The target was a DinB family protein from Cytophagaceae.

Target sequence: MSLLKELIALYDRDLKALRNEIESYPDDASVWKKAEGINNPGGNVFLHLMGNLNTFFGAVYANTGYVRDRPLEFSASGISRAKLLAMLDEIHPIVLQVLRDFPAEKLGEIYPIKIFDEEKTVSYIFIHLETHLAYHLGQMNYHRRILS

Starting minibinder sequence: SYKNLSESERQLAKFLKEKYGKDLTEEQIKELYSIFKFPPNMTFEEVKEKIKKLIGEGYLKEFIEFFFEDGMYYI

Predicted structure:
Amino acid sequence: MSLLKELIALYDRDLKALRNEIESYPDDASVWKKAEGINNPGGNVFLHLMGNLNTFFGAVYANTGYVRDRPLEFSASGISRAKLLAMLDEIHPIVLQVLRDFPAEKLGEIYPIKIFDEEKTVSYIFIHLETHLAYHLGQMNYHRRILS
Amino acid sequence: SYKNLSESERQLAKFLKEKYGKDLTEEQIKELYSIFKFPPNMTFEEVKEKIKKLIGEGYLKEFIEFFFEDGMYYI
């Protein structure tokens, strides 16, 4: 059994589910609609996921040159679903390729950038980022479902 | 308007004005914005102290929840 093979399957599944969530909003405006009891509309959660994946896979391992603007992830609005899907179409294959190319013997090494107050292994971060994706996917699903 | 701020910095300034009624200077906005620097150059405790200094302890929890979900500011 390979951790990387399982992660490839889970990331692919959940990025496809993320695509489906964006496609399932009834219109572009609903993606940004504020809902009572929810801090961030689904569009902002989506931008957060794009910033996260473009940083921790794209910039760190795929040398994309991505420069994250985290405050903008939570303050932007008005981006069409088509443009959001284009962002996803760009990063989805990058995430999978990084995982496919990753040397299994390096999974126990410390992740190259300290992003918690404690050092973490690459394997921990890859698992965490999948759980983070799934967590936010659930938030988006419920944001979409409670809108009417 | 904040002539020397980036669009992202202006959005932070707008958020602070609309949400908390805070009118920070350009220098204060840039200082607060630095908590989002990647790669990170401060601990989460240092981030919290900077927020408290610039916008007040009474806003700390809400600001963290809005921008730093679950207390992990780089995720």
């Amino acid at each position: 059994m390979s951790l990387l093979k399982e992660l490839i399957a889970l990331y692919d599944r959940d990025l496809k589910a993320l695509r489906n969530e964006i496609e399932s909003y009834p219109d572009d405006a609903s993606v940004w609609k504020k809902a009572e009891g929810i801090n961030n509309p689904g569009g902002n959660v989506f931008l957060h996921l794009m910033g996260n994946l473009n940083t921790f896979f794209g910039a760190v391992y795929a040398n994309t040159g991505y420069v994250r603007d985290r405050p903008l992830e939570f303050s932007a609005s008005g981006i069409s679903r088509a443009k959001l899907l284009a962002m996803l179409d760009e990063i989805h294959p990058i995430v999978l390729q990084v995982l496919r190319d990753f040397p299994a013997e390096k999974l126990g090494e410390i992740y190259p950038i300290k992003i918690f107050d404690e050092e973490k292994t690459v394997s921990y971060i890859f698992i965490h980022l999948e759980t983070h994706l799934a967590y936010h996917l659930g938030q988006m699903n419920y944001h979409r479902r409670i809108l009417s | 308007s904040y002539k020397n701020l980036s669009e992202s910095e202006r959005q932070l300034a707008k958020f602070l004005k609309e949400k908390y009624g805070k009118d920070l200077t350009e220098e204060q906005i840039k200082e607060l914005y630095s908590i989002f620097k990647f790669p990170p150059n401060m601990t989460f405790e240092e981030v919290k102290e900077k927020i408290k200094k610039l916008i007040g302890e009474g806003y700390l929890k809400e600001f963290i929840e809005f921008f730093f979900e679950d207390g992990m500011y780089y995720i």

All structures and changes in binding described here were predicted by a computational model, and none was observed experimentally.

The first variant, with leucine in place of Asp70 and glutamine in place of Tyr73, looked in prediction like a far worse binder than its parent, the starting design. These binder loop residues had only grazed the target's Tyr135 and Asp117, respectively. The variant could not be placed reliably on the target, a loss that such light contacts did not explain.

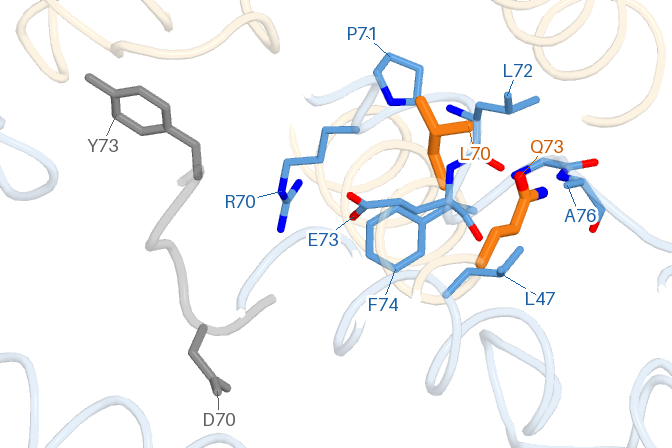
Leu70 and Gln73 laid onto the parent's pose near target Arg70, Pro71 and Phe74, with old side chains in gray, new ones in orange and target residues in blue. In every panel, a dashed line is a polar contact in that particular model; the text counts only contacts that most of the models share.

Weaker binding was computed for leucine in place of Phe38 together with asparagine in place of Leu54. The binder's Phe38, in a loop, had rested against target Thr55, Phe56 and Ile113, whereas Leu54, in the third helix, had no persistent contact. No dependable pose emerged. Lost aromatic packing or a destabilized helix could each have contributed.

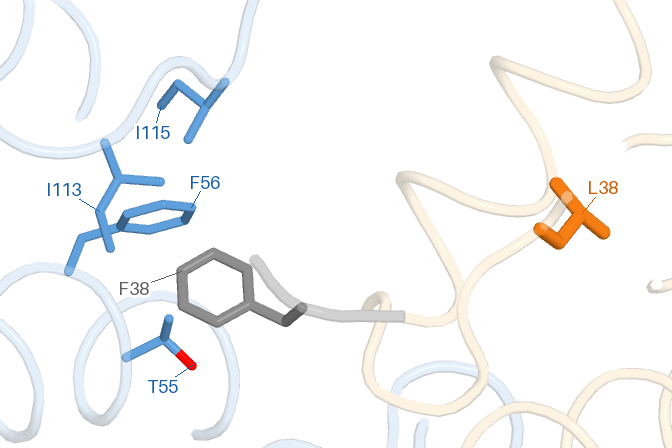
Leu38 laid onto the parent's pose, beside target Thr55, Phe56, Ile113 and Ile115.

With methionine alone in place of Phe38, the interface was predicted to bind worse, and the pose was again uncertain. Methionine is hydrophobic but flexible, so the result suggested that the patch around target Phe56 and Ile113 suited a rigid, flat ring.

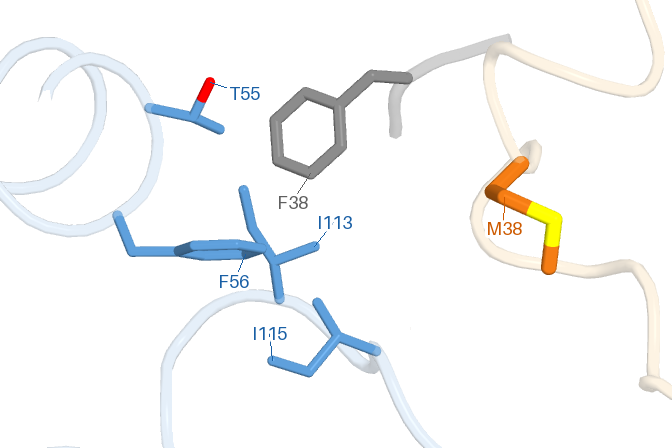
Met38 laid onto the parent's pose, beside target Thr55, Phe56, Ile113 and Ile115.

By the model's reckoning, valine in place of Ile75 gave about as good a binder as the parent, which was retained. This C-terminal binder residue kept its backbone hydrogen bonds to target His48 and Arg70 and its packing against His128 and His132. The shorter side chain no longer reached Phe116, apparently at little cost.

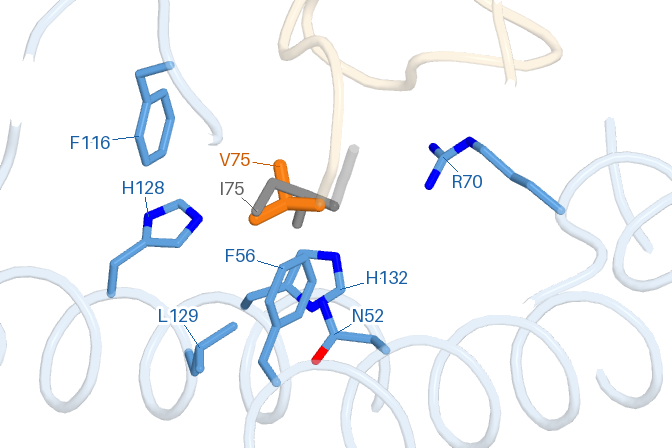
Valine in place of Ile75, among target Arg70, Phe116, His128 and His132.

The variant with valine in place of Phe67 looked like a worse binder in the model. From the binder's fourth helix, Phe67 had packed against target Pro71 and Phe74 while its backbone hydrogen-bonded to Arg70. The variant had no reliable pose, plausibly because a small branched side chain could not cover the same surface.

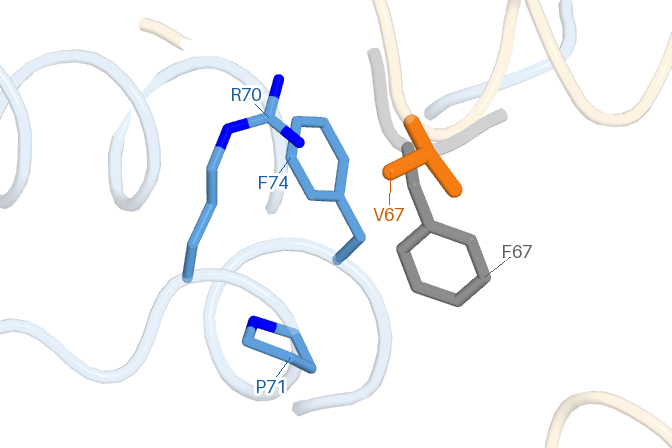
Valine in place of Phe67, with target Arg70, Pro71 and Phe74.

Lysine in place of Ser8 was computed to weaken binding and left the pose in doubt. This serine in the binder's first helix had hydrogen-bonded to the target's Asp69. Although lysine offered a complementary charge, it may have been too long for a site where a short hydroxyl group had fitted.

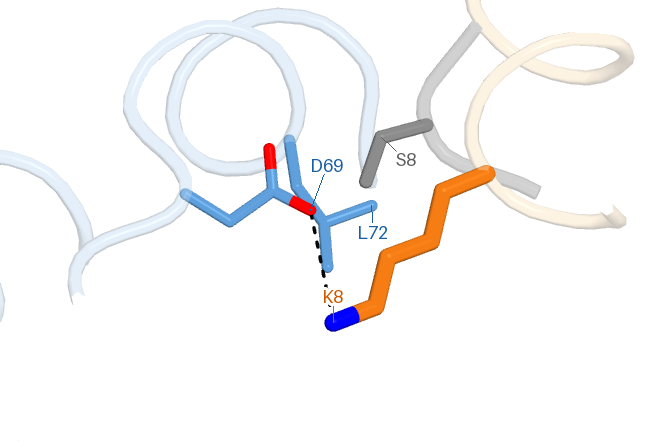
Lysine in place of Ser8, near target Asp69 and Leu72.

For the variant with tryptophan in place of Phe38 and leucine in place of Phe67, the modelled interface bound worse. Both binder rings had lain on hydrophobic surface, one at target Phe56 and Ile113, the other at Pro71 and Phe74. With one enlarged, the other made aliphatic and no trustworthy pose, the two effects could not be separated.

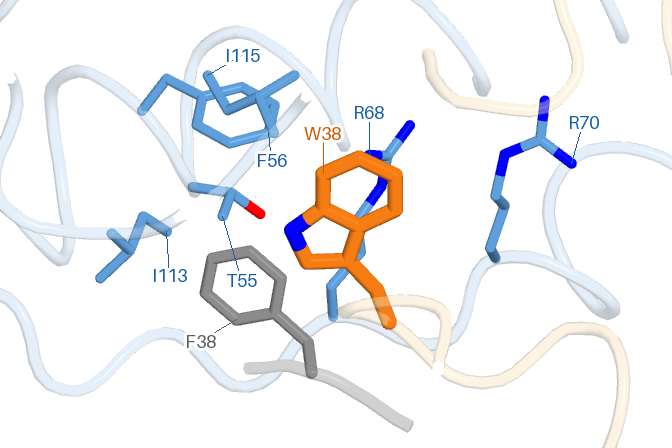
Tryptophan in place of Phe38, with target Thr55, Phe56, Ile113 and Ile115.

The model judged arginine in place of both Phe36 and Glu69 to give a weaker binder, with no settled pose. Phe36, in the binder's second helix, had packed on target Pro71, and the loop residue Glu69 had lain against and hydrogen-bonded to target His136. Either long cation could have been unwelcome so near the target's Arg70.

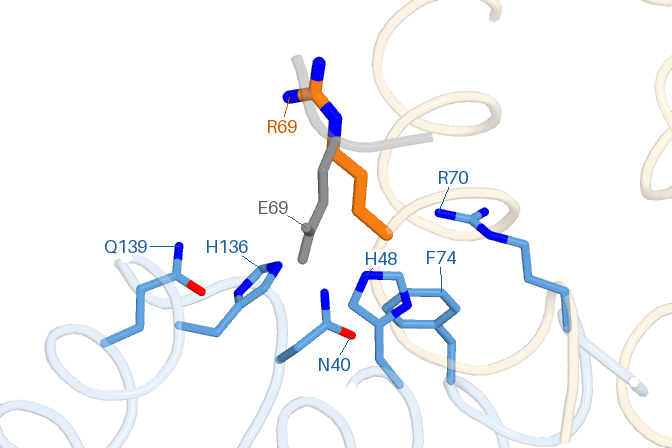
Arg69 laid onto the parent's pose, near target His48, Arg70, His136 and Gln139.

The variant with aspartate in place of Glu69 looked like a better binder in prediction and became the parent. Where glutamate had engaged only target His136, aspartate hydrogen-bonded to His48, His132 and His136, packed against His48 and formed a salt bridge with Arg70. The shorter side chain seemed to seat its carboxylate better among these polar groups. The binder's Phe66 also gained packing on target Asn39 and Asn40.

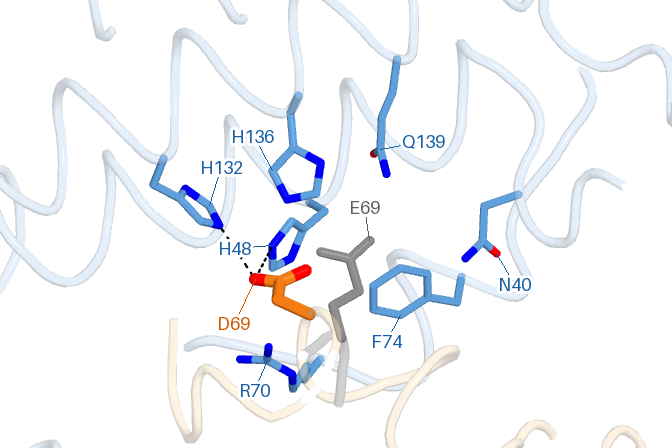
Aspartate in place of Glu69, among target His48, Arg70, His132 and His136.

Weaker binding was computed for tyrosine in place of Phe38 combined with threonine in place of Asp70. In the new parent, the binder's Asp70 hydrogen-bonded to target Tyr135. The variant removed that carboxylate and brought a hydroxyl to the largely nonpolar patch at target Phe56 and Ile113. Either could have accounted for its uncertain pose.

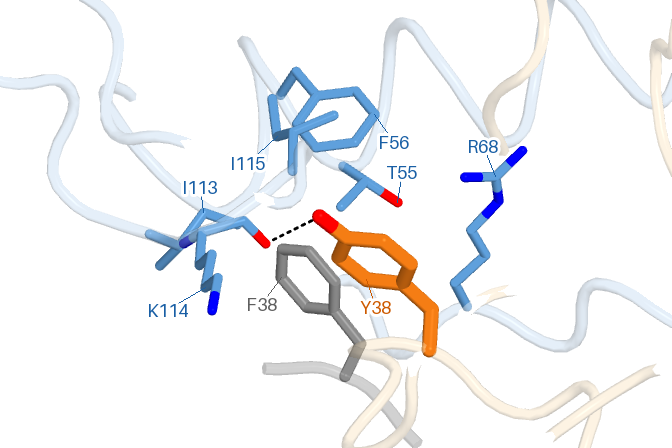
Tyrosine in place of Phe38, with target Thr55, Phe56, Ile113 and Lys114.

With lysine in place of Gln11 and, again, tyrosine in place of Phe38, the interface was predicted to bind worse. Gln11, in the binder's first helix, had packed against target Ser75, and the variant could not be placed with confidence. The recurrence cast suspicion on the tyrosine, although it was never tested alone.

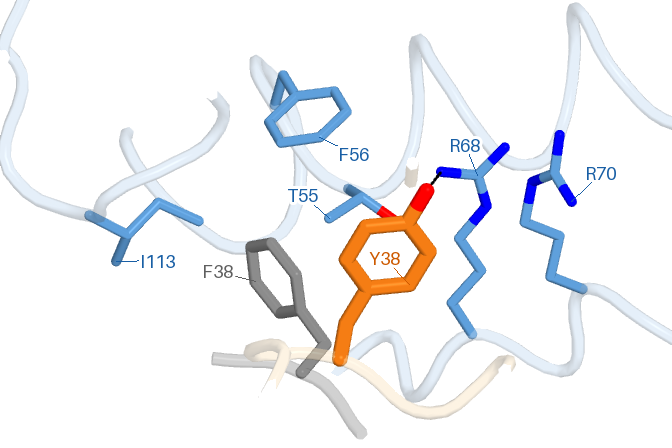
Tyrosine in place of Phe38, near target Thr55, Phe56, Arg68 and Ile113.

By the model's reckoning, threonine in place of Asp70 with methionine in place of Tyr73 made a far weaker binder, lacking a reliable pose. The binder's Asp70 had bonded to target Tyr135, but Tyr73 had no lasting contact. Both variants that changed this pair fared very poorly, so the residues may have helped to shape the binder's C-terminal loop.

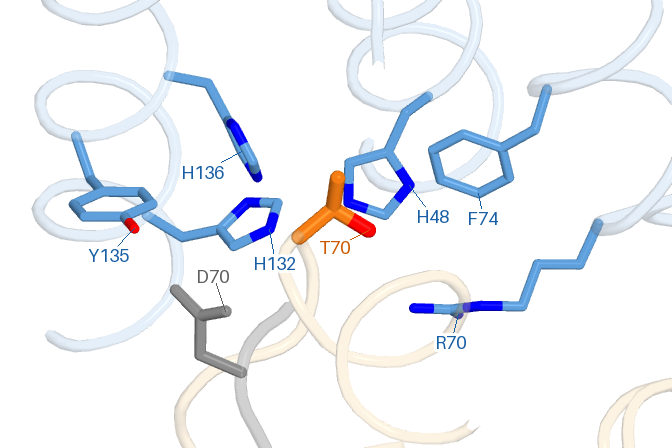
Thr70 laid onto the parent's pose, near target His132, Tyr135 and His136.

The variant with asparagine in place of the binder's Asp69 looked like a worse binder in the model. The amide kept none of the aspartate's contacts with target His48, Arg70, His132 and His136. The binder also lost the bond from Asp70 to target Tyr135 and the packing of Gln11 on Ser75. Since the two side chains are similar in size, the negative charge probably mattered.

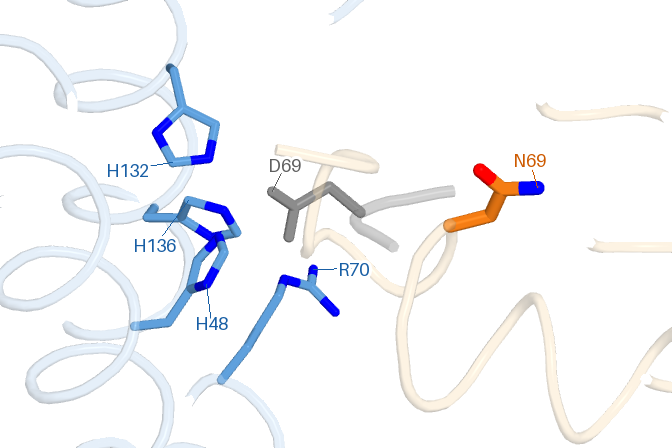
Asparagine in place of binder Asp69, with target His48, Arg70, His132 and His136.

Essentially unaltered binding was computed for histidine in place of Phe44, and the change was not kept. This residue in the binder's third helix hydrogen-bonded to target Asp117 through its backbone, which either side chain allowed. Histidine added packing on Asp117, while the binder's Tyr74 lost its packing on target Ile115.

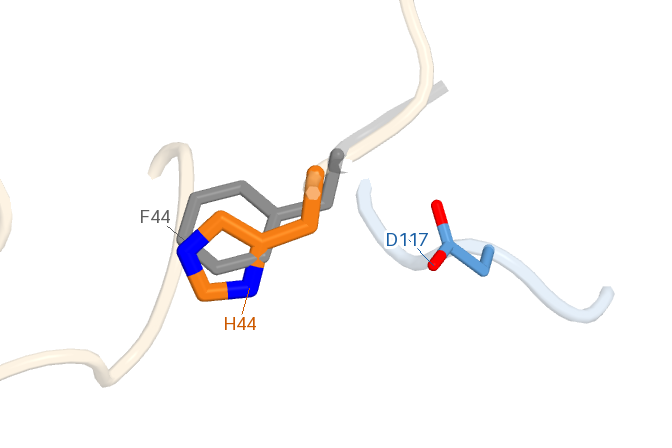
Histidine in place of Phe44, beside target Asp117.

For the variant with phenylalanine in place of Leu12 and leucine in place of Phe15, the modelled interface bound better, and both changes were carried forward. Neither position in the binder's first helix had made steady contact before. Now Phe12 packed on target Pro71, and Leu15 on Phe74 and Ser75. The binder's Glu18 gained a salt bridge to target Lys34, although Gln11 lost its packing on Ser75. Together, the changes appeared to fit the helix more closely to this nonpolar surface.

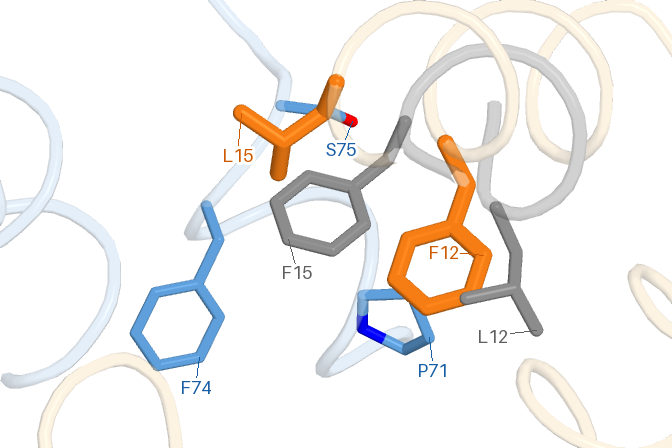
Phe12 and Leu15 in place of Leu12 and Phe15, against target Pro71, Phe74 and Ser75.

The model rated valine in place of Phe36 a stronger binder, and this variant became the parent. Phenylalanine had touched only target Pro71. Valine kept that contact, added Phe74 and made a backbone hydrogen bond to Arg70, while the binder's Lys37 came to rest on Pro71. Removing bulk probably let the second helix approach more closely.

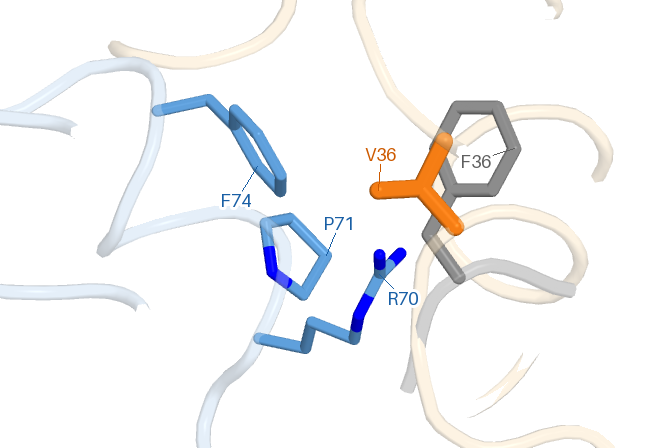
Valine in place of Phe36, with target Arg70, Pro71 and Phe74.

The variant with asparagine in place of Lys37 and aspartate in place of Met72 looked like a better binder in prediction, and both changes were retained. Asn37 preserved the packing on target Pro71 and added a hydrogen bond to the backbone of Arg70, a role suited to a short amide. In the binder's loop, Asp72 gave up methionine's packing on target His132 and Tyr135 and made no steady contact. Elsewhere, the binder's Pro39 and the backbone of Met42 engaged target Lys114, and Phe66 gained a contact with Phe74 as Val36 lost its own. Neither change could be credited separately.

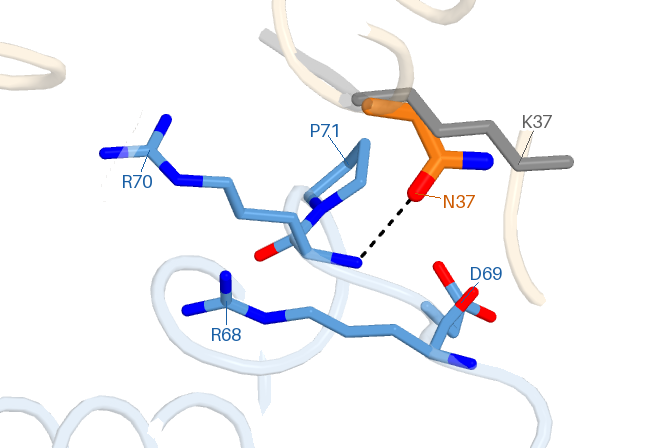
Asparagine in place of Lys37, near target Asp69, Arg70 and Pro71.

Binding was computed to be about the same with leucine in place of Gln11, so the parent stood. Glutamine had only brushed target Leu72, Ser75 and Ala76, and leucine brushed Leu72 and Ser75, apparently too lightly to benefit from its hydrophobicity. The contacts of binder Pro39 and Met42 with target Lys114 disappeared without a clear penalty.

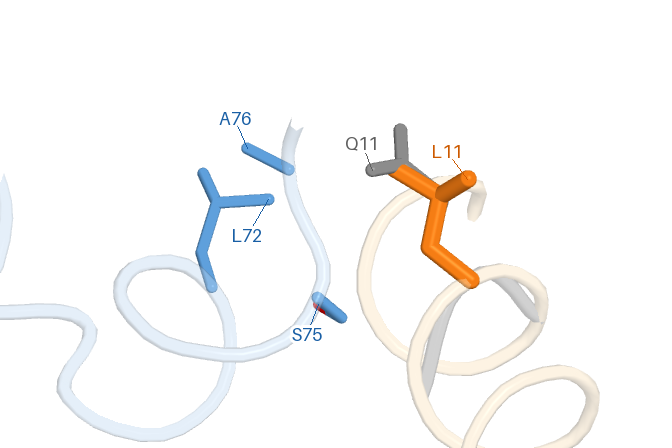
Leucine in place of Gln11, near target Leu72, Ser75 and Ala76.

The best design overall thus carried Phe12, Leu15, Val36, Asn37, Asp69 and Asp72. It was predicted to bind far better than the starting design, with a confidently modelled interface.

Final minibinder sequence: SYKNLSESERQFAKLLKEKYGKDLTEEQIKELYSIVNFPPNMTFEEVKEKIKKLIGEGYLKEFIEFFFDDGDYYI

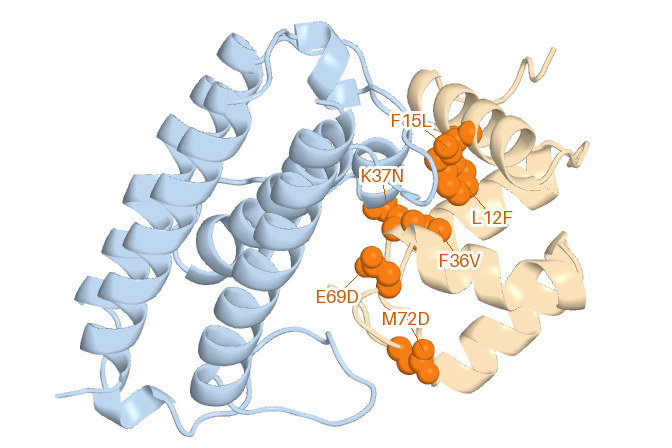
The final complex, with the target in pale blue, the binder in pale orange and side chains that differ from the start as orange spheres.

Taken together, the predictions favored close hydrophobic packing around the target's Pro71 and Phe74, supplied by binder Phe12, Leu15, Tyr33, Val36, Phe66 and Phe67. Size mattered locally, with a small residue preferred at position 36 and a ring at 67. Alongside these, binder Ser8 and Tyr33 hydrogen-bonded to target Asp69, and Asn37 to the backbone of Arg70. At the target's histidine-rich site, the predictions favored a short acidic side chain at binder position 69, although its hydrogen-bond partner in the final model was Gln139 rather than the histidines. Nearby, binder Tyr73 packed on target Phe116 and His128, and position 75 accepted isoleucine or valine. Contacts with target Lys114, Ile115 and Asp117 ran largely through the binder's backbone, and position 44 tolerated histidine.

The predictions argued against lysine at binder position 8, valine at 67, loss of the negative charge at 69 and joint replacement of Asp70 and Tyr73. They also favored keeping Phe38, since every variant that replaced it was predicted to bind worse, even though it was not among the final design's contacts.